# Designing a nanobody against a HAD family phosphatase

The target is a HAD family phosphatase from Bacteria candidate phyla, possibly just one domain of it.

Target sequence: MIRKAIIFDMDGVIINSEPLYELADIDFLSRRGITYNRESIANILLGKSLWDTTQILKDIHSIAESTQQLMEERLNLIEELYQSSLTYITGFLEIHQYLVEREIKTCIATASHNHLLDVANKKLGLANIFGQDIFKISDVGDKSKPDPAIFLYAADKLKTPPEECCVIEDSPNGIMAAKNAGMYCIGITTSRTSEDLNLADFVVSSHNEIIQLFKQSESETV

Starting nanobody, numbered sequentially along the chain: DVQLVESGGGLVQAGGSLRVSCAASGRTSDLLAMGWFRQAPGKEREFVAAIVLLGDITYYADSVKGRFTISRDSAKNTVYLQMNSLKPEDTAVYYCAASKTFSLRGINRPENYDYWGQGTQVTVSS

Predicted structure:
């Protein structure tokens, strides 16, 4: 069913940032002689703030530096990787164009660190695509996912009731936030397996699959 | 525990093209980077290109940027180096290298690569 507004998560939905976060952490830990173990920590870190994941890494590995120092180091590594390697997720520009041509409202609702959002916007021109409709956790008193606040805020700013909104998300916490907001949610397997996204109303592997789903809905409506 | 085998080297005229490949075998599941270095007679090994397998992020030496393209086939654990607009100064033995770790500032340093192939000769005639 076509909705009147599509709310995009940013990391792993619009931009290819998740591999860059992981590469930054591999470099960050290897400087300390620590091997990154994806199996042991990946699920614990996913969907959490940069500050919280810094604290988790510090605690798990008993790292002596303060969380603030480690946070600044991680930010610098991620920013360098953004500058050299950040791109759009394949198919994102195509789905956005598809939605705009059909006068469907779009926005970003992100838990990304504000500085990294600024870097991403400067590199890729997100404001050229979304205008003022880029919403951050700081807009909602730092109530992070799975709290529905950022999605409810986005729906209000788009003047669209939650039941007429669809969220595109790649994380369990983001999906839960969308469901807590009373919204339809499509999970995209850019970062997680379809099993991890099972709370979503529908799971796809690409934006092209979402376009096809919406085209089928258009045919049935007419 | 990782073996790298290069192929596709040969003789080519200046301005021509050549594609070399590197197949990885063995315990390859935790490789993070693969790349190409080259060595001309009497010179040190120099960085050519690398691909970081997490995210398919590519890096190039300034001397080859715009002419060479690194890519991979993840299903075959194989990386390719497409070399276009070849020049006589591209003549070298091309070595495949691989690493199980990542260093942002060290991607172009041979000491950060754990595994090396035997090399394949590329000769560009004028």
């Amino acid at each position: 069913m076509i909705r009147k507004a599509i709310i995009f998560d940013m990391d792993g939905v619009i931009i290819n940032s998740e591999p860059l976060y992981e590469l930054a952490d591999i470099d960050f830990l290897s400087r300390r002689g620590i091997t990154y173990n994806r199996e042991s920590i990946a699920n614990i870190l996913l969907g959490k703030s940069l500050w919280d994941t810094t604290q988790i890494l510090k605690d798990i590995h008993s790292i002596a530096e303060s969380t603030q120092q480690l946070m600044e180091e991680r930010l610098n590594l991620i920013e360098e990787l953004y500058q050299s390697s950040l791109t759009y997720i394949t198919g994102f520009l195509e789905i956005h164009q598809y939605l705009v041509e059909r006068e469907i409202k779009t926005c970003i609702a992100t838990a990304s660190h504000n500085h990294l959002l600024d870097v991403a916007n400067k590199k890729l021109g997100l404001a050229n695509i979304f205008g003022q409709d880029i919403f951050k956790i700081s807009d909602v008193g730092d109530k992070s996912k799975p709290d529905p606040a950022i999605f409810l805020y986005a729906a209000d700013k788009l003047k669209t009731p939650p039941e007429e909104c669809c969220v595109i998300e790649d994380s369990p916490n983001g999906i839960m936030a969308a469901k807590n907001a009373g919204m339809y949610c499509i999970g995209i397997t850019t970062s997680r397996t379809s099993e991890d996204l099972n709370l979503a109303d529908f799971v796809v592997s690409s934006h092209n699959e979402i376009i096809q789903l919406f085209k089928q809905s258009e045919s049935e409506t007419v | 525990d990782v073996q790298l085998v290069e192929s596709g080297g040969g003789l080519v005229q200046a301005g021509g093209s050549l594609r070399v490949s590197c197949a990885a075998s063995g315990r390859t599941s935790d490789l993070l980077a693969m790349g190409w270095f080259r060595q001309a007679p009497g010179k040190e090994r120099e960085f050519v290109a690398a691909i970081v397998l997490l995210g398919d992020i590519t890096y190039y030496a300034d001397s080859v940027k715009g002419r060479f393209t690194i890519s991979r086939d993840s299903a075959k654990n194989t990386v390719y180096l497409q070399m276009n607009s070849l020049k006589p100064e591209d003549t070298a033995v091309y070595y495949c290298a691989a690493s199980k770790t990542f260093s942002l500032r060290g991607i172009n340093r041979p000491e950060n690569y754990d595994y090396w192939g035997q090399g394949t000769q590329v000769t560009v005639s004028s």

All structures and effects on binding here are computed predictions, not measurements.

## Candidate 1

Q: What do Y59H and R105H do to the starting nanobody?

A: They are predicted to be harmless, with no clear gain, so the start remains the working design. In CDR3, H105 replaces arginine's salt bridge to target E80 with a hydrogen bond, perhaps an adequate substitute. In CDR2, H59 gives up only glancing contacts.

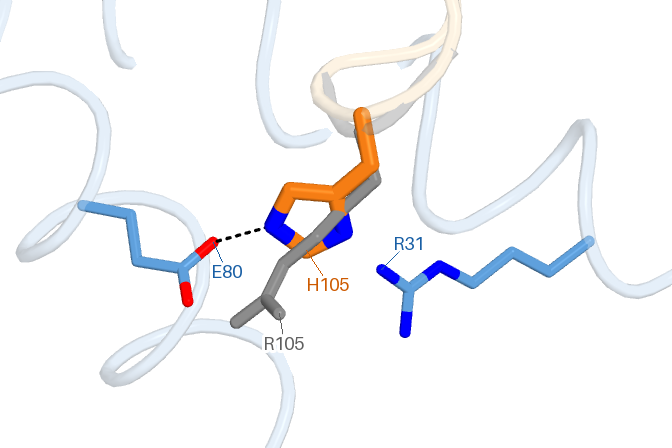
R105H near target R31 and E80, with the old side chain gray, the new one orange and target residues blue. Only one of the repeated predictions is pictured each time, with dashes for its possible hydrogen bonds; a bond that most other predictions lack is treated as absent in the text.

## Candidate 2

Q: What about G106L and N112L in CDR3?

A: The pair is expected to enhance affinity and enters the working design. The contacts don't explain why: neither position steadily touches the target before or after, and binder R105 now sits near the like-charged target R31.

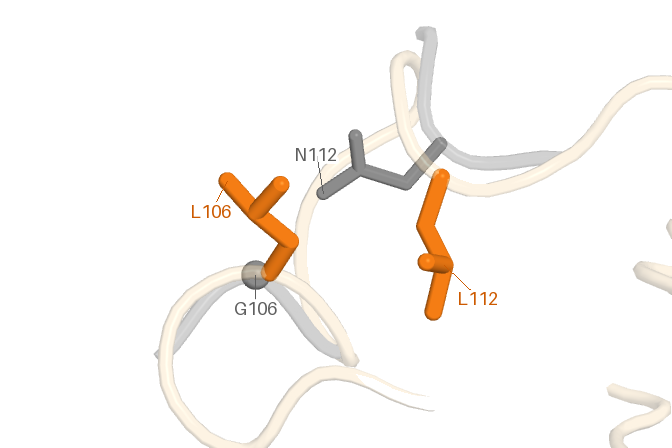
G106L and N112L, with no target residue close enough to draw.

## Candidate 3

Q: How do L32W in CDR1 and S103Y in CDR3 fare?

A: They bring a large predicted loss and are dropped. Binder L32 rested against target I26, and S103 grazed target D27. With two bulky rings in their place, the nanobody has no reliable modelled position. Crowding is one possible cause.

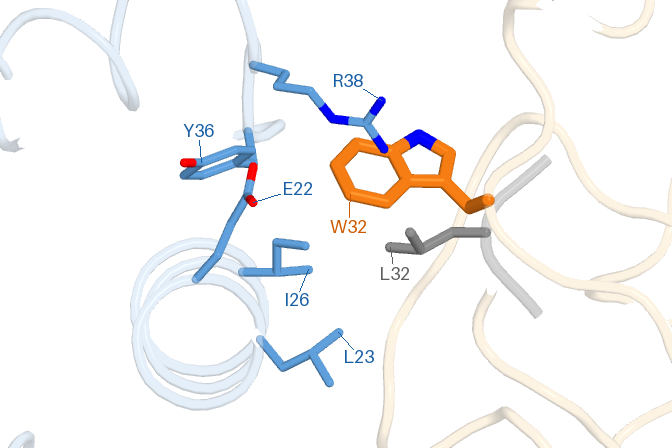
L32W with target E22, L23, I26, Y36 and R38.

## Candidate 4

Q: What happens with S103T and L104V?

A: They are expected to reduce affinity sharply and are discarded. The contacts offer little explanation. Binder T103 leans on target D27 and hydrogen-bonds to S30, while V104 keeps leucine's partners. Both new side chains branch close to the backbone, which might strain CDR3.

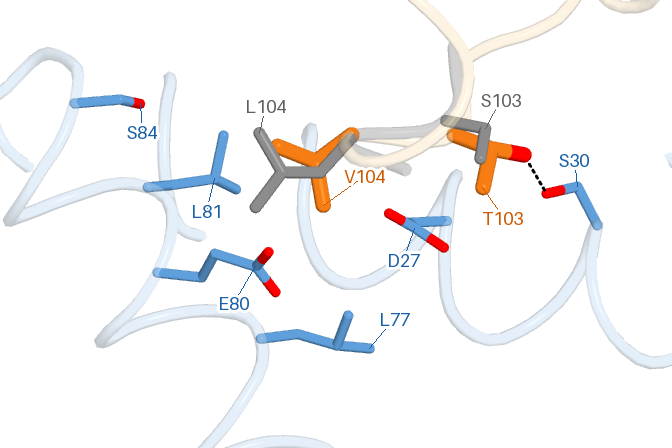
L104V and S103T with target D27, S30, E80 and L81.

## Candidate 5

Q: What follows from L54I and Y59F in CDR2?

A: A predicted gain, and both join the working design. Binder I54 still meets target P19, E22 and L23, and F59 only brushes S84 and S85. Nearby, binder I57 now reaches target L23, suggesting a snugger hydrophobic fit, though neither mutation can take sole credit.

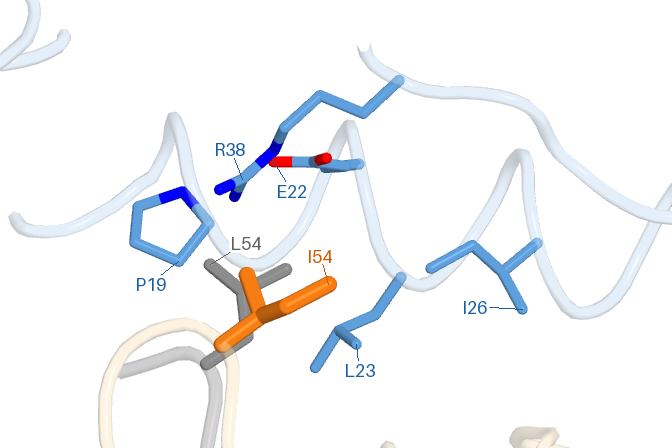
L54I with target P19, E22 and L23.

## Candidate 6

Q: How do G55R, I57F and L104S work together?

A: They are predicted to be very harmful and are left behind. Binder R55 forms a salt bridge with target E22 but also approaches the positive R38. F57 trades target P19 for S85, and the small S104 no longer reaches E80. Binder I54 slips off target P19 and L23, and binder L32 loses I26. The new salt bridge apparently cannot offset this disturbed packing.

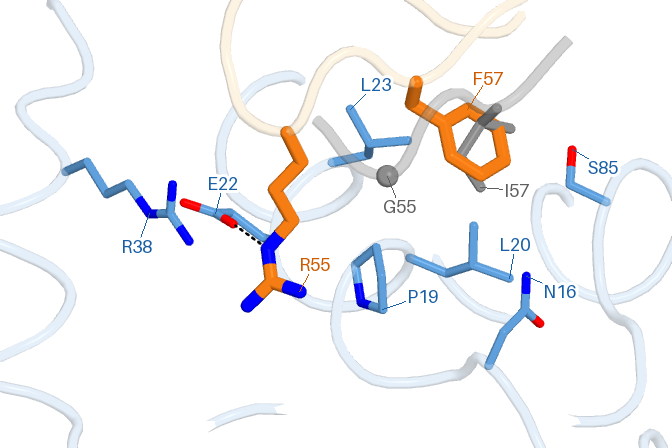
I57F and G55R with target P19, L20, E22, L23 and R38.

## Candidate 7

Q: What is the effect of I54R and S103I?

A: Affinity is expected to fall, so the working design stands. Binder R54 exchanges isoleucine's packing on target P19, E22 and L23 for a salt bridge to E22, again beside R38. That probably costs more than I103 adds by resting against target D27 and S30.

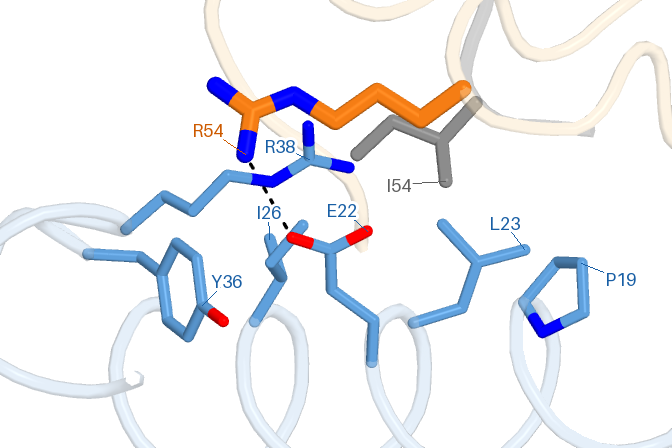
I54R with target P19, E22, L23 and R38.

## Candidate 8

Q: And G55P with R105Y?

A: The predicted loss is large, and neither is kept. Binder P55 presses against target P19, while Y105 lies along R31 and E80 without arginine's charge. However, binder I54 loses target L23, and binder L104 shifts from L81 to L77. Both loops may be nudged off their hydrophobic footholds.

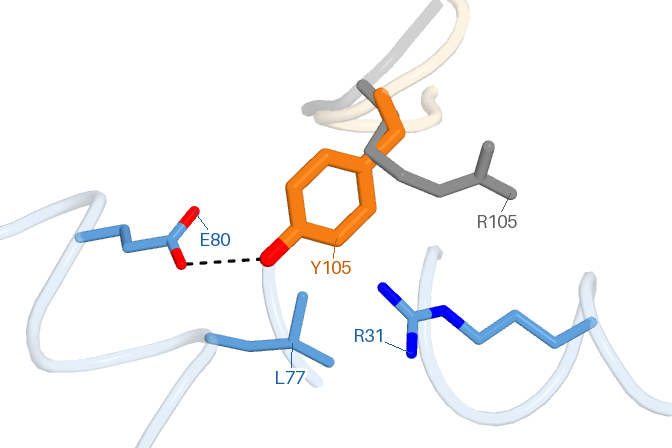
R105Y with target R31, L77 and E80.

## Candidate 9

Q: Where do L32S and I57L lead?

A: They are predicted to be harmful and are set aside. Binder L57 keeps target L20 and L23, swapping P19 for S85. The short, polar S32 loses leucine's contact with target I26, a plausible source of the cost.

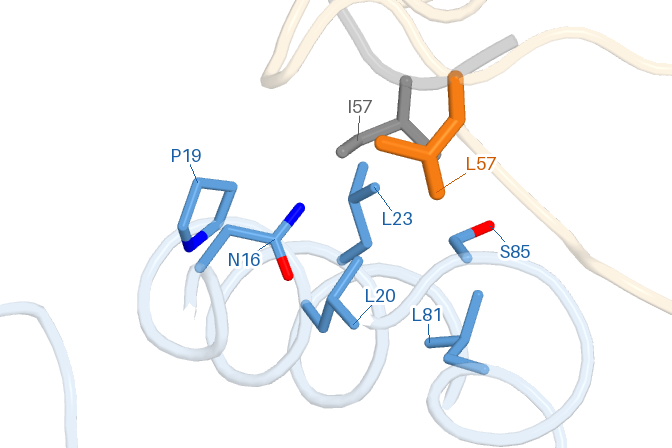
I57L with target P19, L20, L23 and S85.

## Candidate 10

Q: What do I57T and S103D bring?

A: A steep predicted loss, leaving the working design unchanged. Binder D103 places a negative charge beside target D27, which likely repels it. T57 retains target L20 and L23 but misses P19 and offers less nonpolar surface.

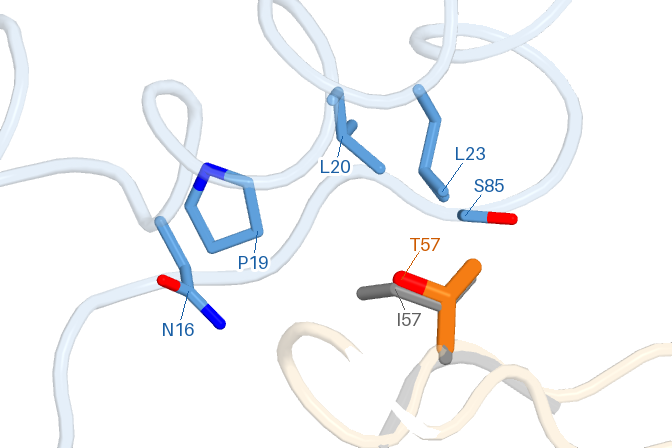
I57T with target P19, L20 and L23.

## Candidate 11

Q: How does the nanobody respond to T58G, F59S and F102V?

A: The trio is expected to reduce affinity greatly and is dropped. Binder positions 58 and 59 lose their light contacts, and the nanobody docks differently. Where F102 covered target L23, D27 and L81, V102 meets I26 and Y36, with a backbone hydrogen bond to the latter. The ring may have anchored the original arrangement.

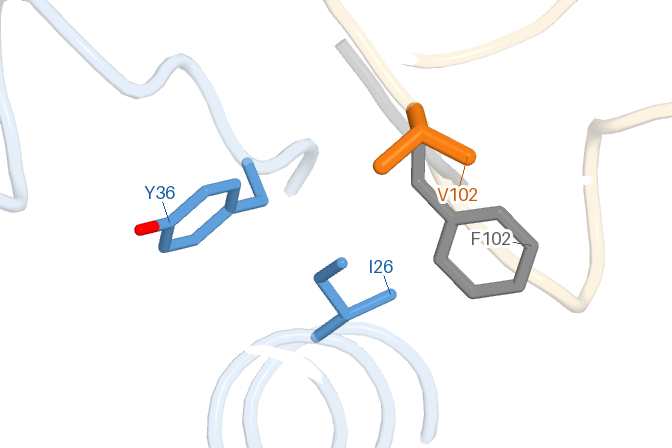
F102V with target I26 and Y36, the old binder laid onto the new pose.

## Candidate 12

Q: What comes of I54Y and F59H?

A: They are predicted to be strongly harmful and go no further. Binder Y54 gains a hydrogen bond to target E22, but both it and I57 lose target L23. H59 barely changes contacts, so leaving L23 less covered seems the likelier problem.

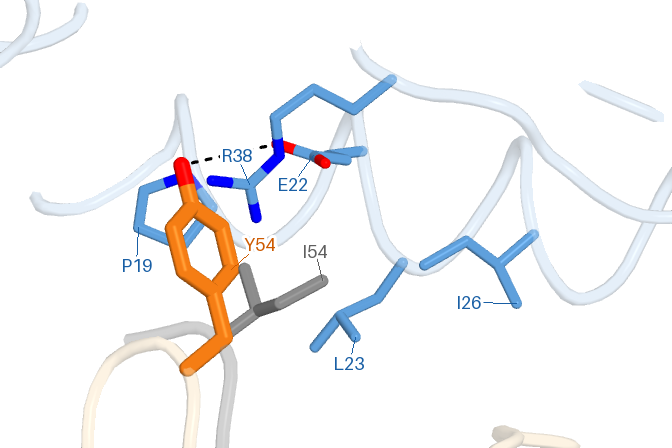
I54Y with target P19, E22 and L23.

## Candidate 13

Q: What about L53F, L104F and L106G?

A: The set is predicted to be helpful and becomes the working design, returning position 106 to glycine. Binder F104 keeps the backbone hydrogen bond to target D27 and the contacts with E80 and L81, then extends to S84. Binder R105 regains its salt bridge to target E80. Positions 53 and 106 have no lasting target contact, so the ring's wider reach is a plausible, though unisolated, cause.

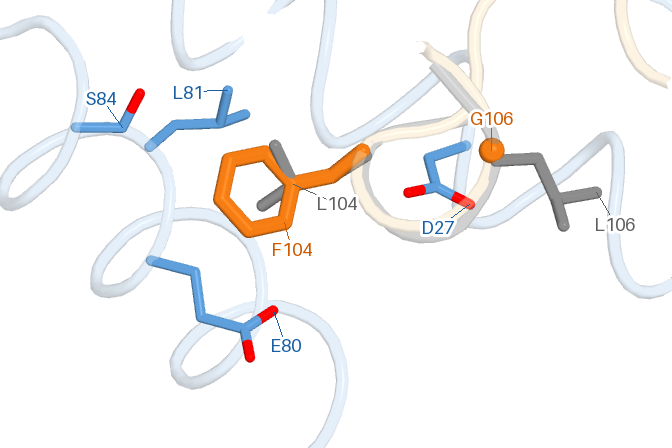
L104F and L106G with target D27, E80, L81 and S84.

## Candidate 14

Q: How do I57M and F102W compare?

A: They are expected to reduce affinity markedly and are not adopted. Binder M57 keeps target L20 and L23. W102 retains phenylalanine's partners, adding target I26 and a hydrogen bond to the L23 backbone. These extra contacts leave the loss unexplained.

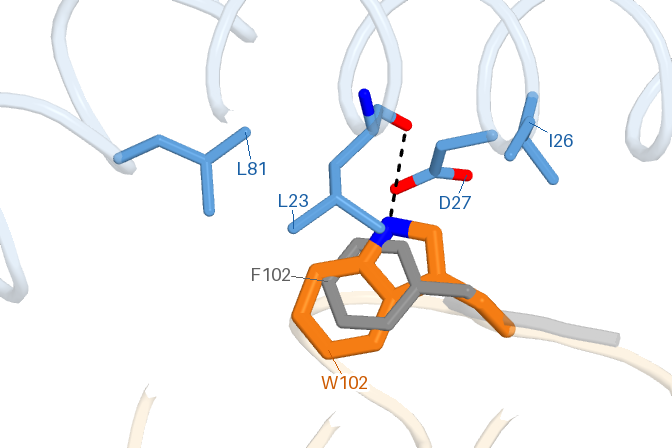
F102W with target L23, I26, D27 and L81.

## Candidate 15

Q: What happens when I54Y is paired with F102L?

A: The result is a large predicted loss, so the working design holds. Binder L102 loses target D27 and L81 while picking up I26, and Y54 trades L23 for R38. Binder V52 and I57 also leave target L23, and L32 leaves I26. A new hydrogen bond from the binder's G55 backbone to target N16 seems poor compensation.

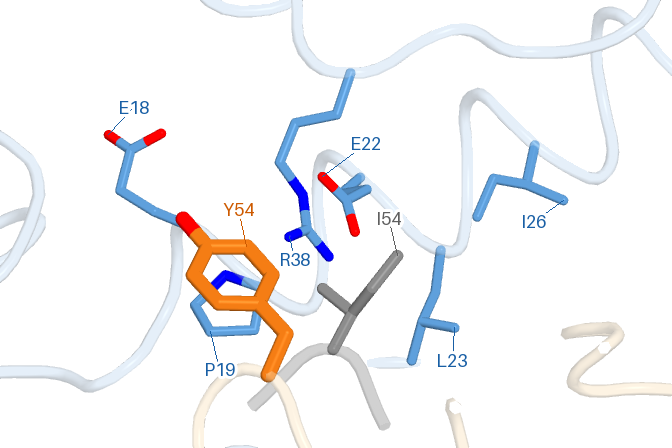
I54Y with target P19, E22, L23 and R38.

## Candidate 16

Q: What do L32E, V52E and F59W do?

A: They are predicted to be severely harmful and are discarded. No dependable docking emerges. Binder L32 and V52 lay against target I26 and L23, and glutamates probably suit those greasy surfaces poorly. W59's share, at a formerly light contact, is unknown.

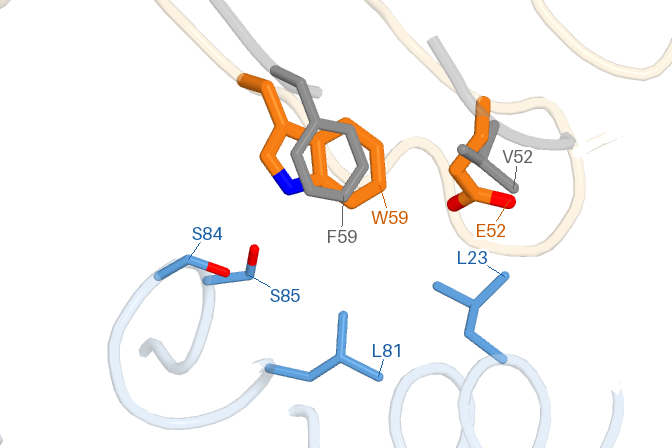
F59W and V52E with target L23, L81, S84 and S85.

## Candidate 17

Q: What is the outcome of S103V, F104Y and R105H?

A: They are expected to reduce affinity and are not kept. Binder V103 only skims target D27 and S30, and Y104 keeps phenylalanine's contacts. H105 turns the salt bridge to target E80 into a hydrogen bond, but that swap appeared tolerable in candidate 1, so the cause is unclear.

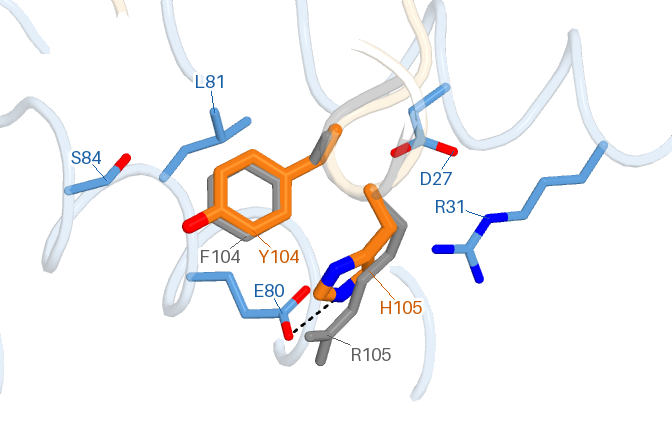
F104Y and R105H with target D27, E80, L81 and S84.

## What this target wants

Candidate 13 is the best design overall, with a confidently modelled interface and a large predicted gain over the start. It carries L53F, L54I, Y59F, L104F and N112L.

Final sequence: DVQLVESGGGLVQAGGSLRVSCAASGRTSDLLAMGWFRQAPGKEREFVAAIVFIGDITFYADSVKGRFTISRDSAKNTVYLQMNSLKPEDTAVYYCAASKTFSFRGINRPELYDYWGQGTQVTVSS

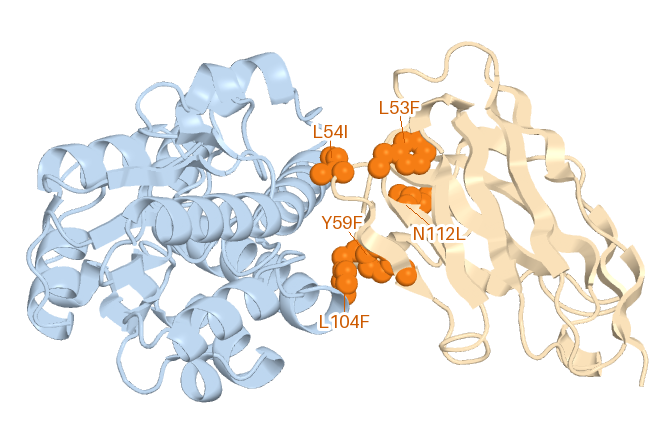
The final complex, with the target pale blue, the binder pale orange and side chains that differ from the start as orange spheres.

The predictions favor nonpolar side chains over the target's helical surface, centered on L23. Binder V52, I54 and I57 gather around that residue, with the isoleucines also covering target P19, L20 and E22, while binder L32 meets target I26. Branched hydrocarbon side chains suit all four positions.

In CDR3, they favor phenylalanine at 102, spanning target L23, D27 and L81, and at 104, covering E80, L81 and S84 while its backbone bonds to D27. Binder 103 does best as a small serine. R105 pairs with target E80, though histidine was tolerated once.

Because the mutations came in groups, single-position lessons remain inferences. Still, the predictions argue against charges at binder 32, 52, 54 and 55, an acid beside target D27, resizing F102, and trading contact with target L23 for an extra polar bond.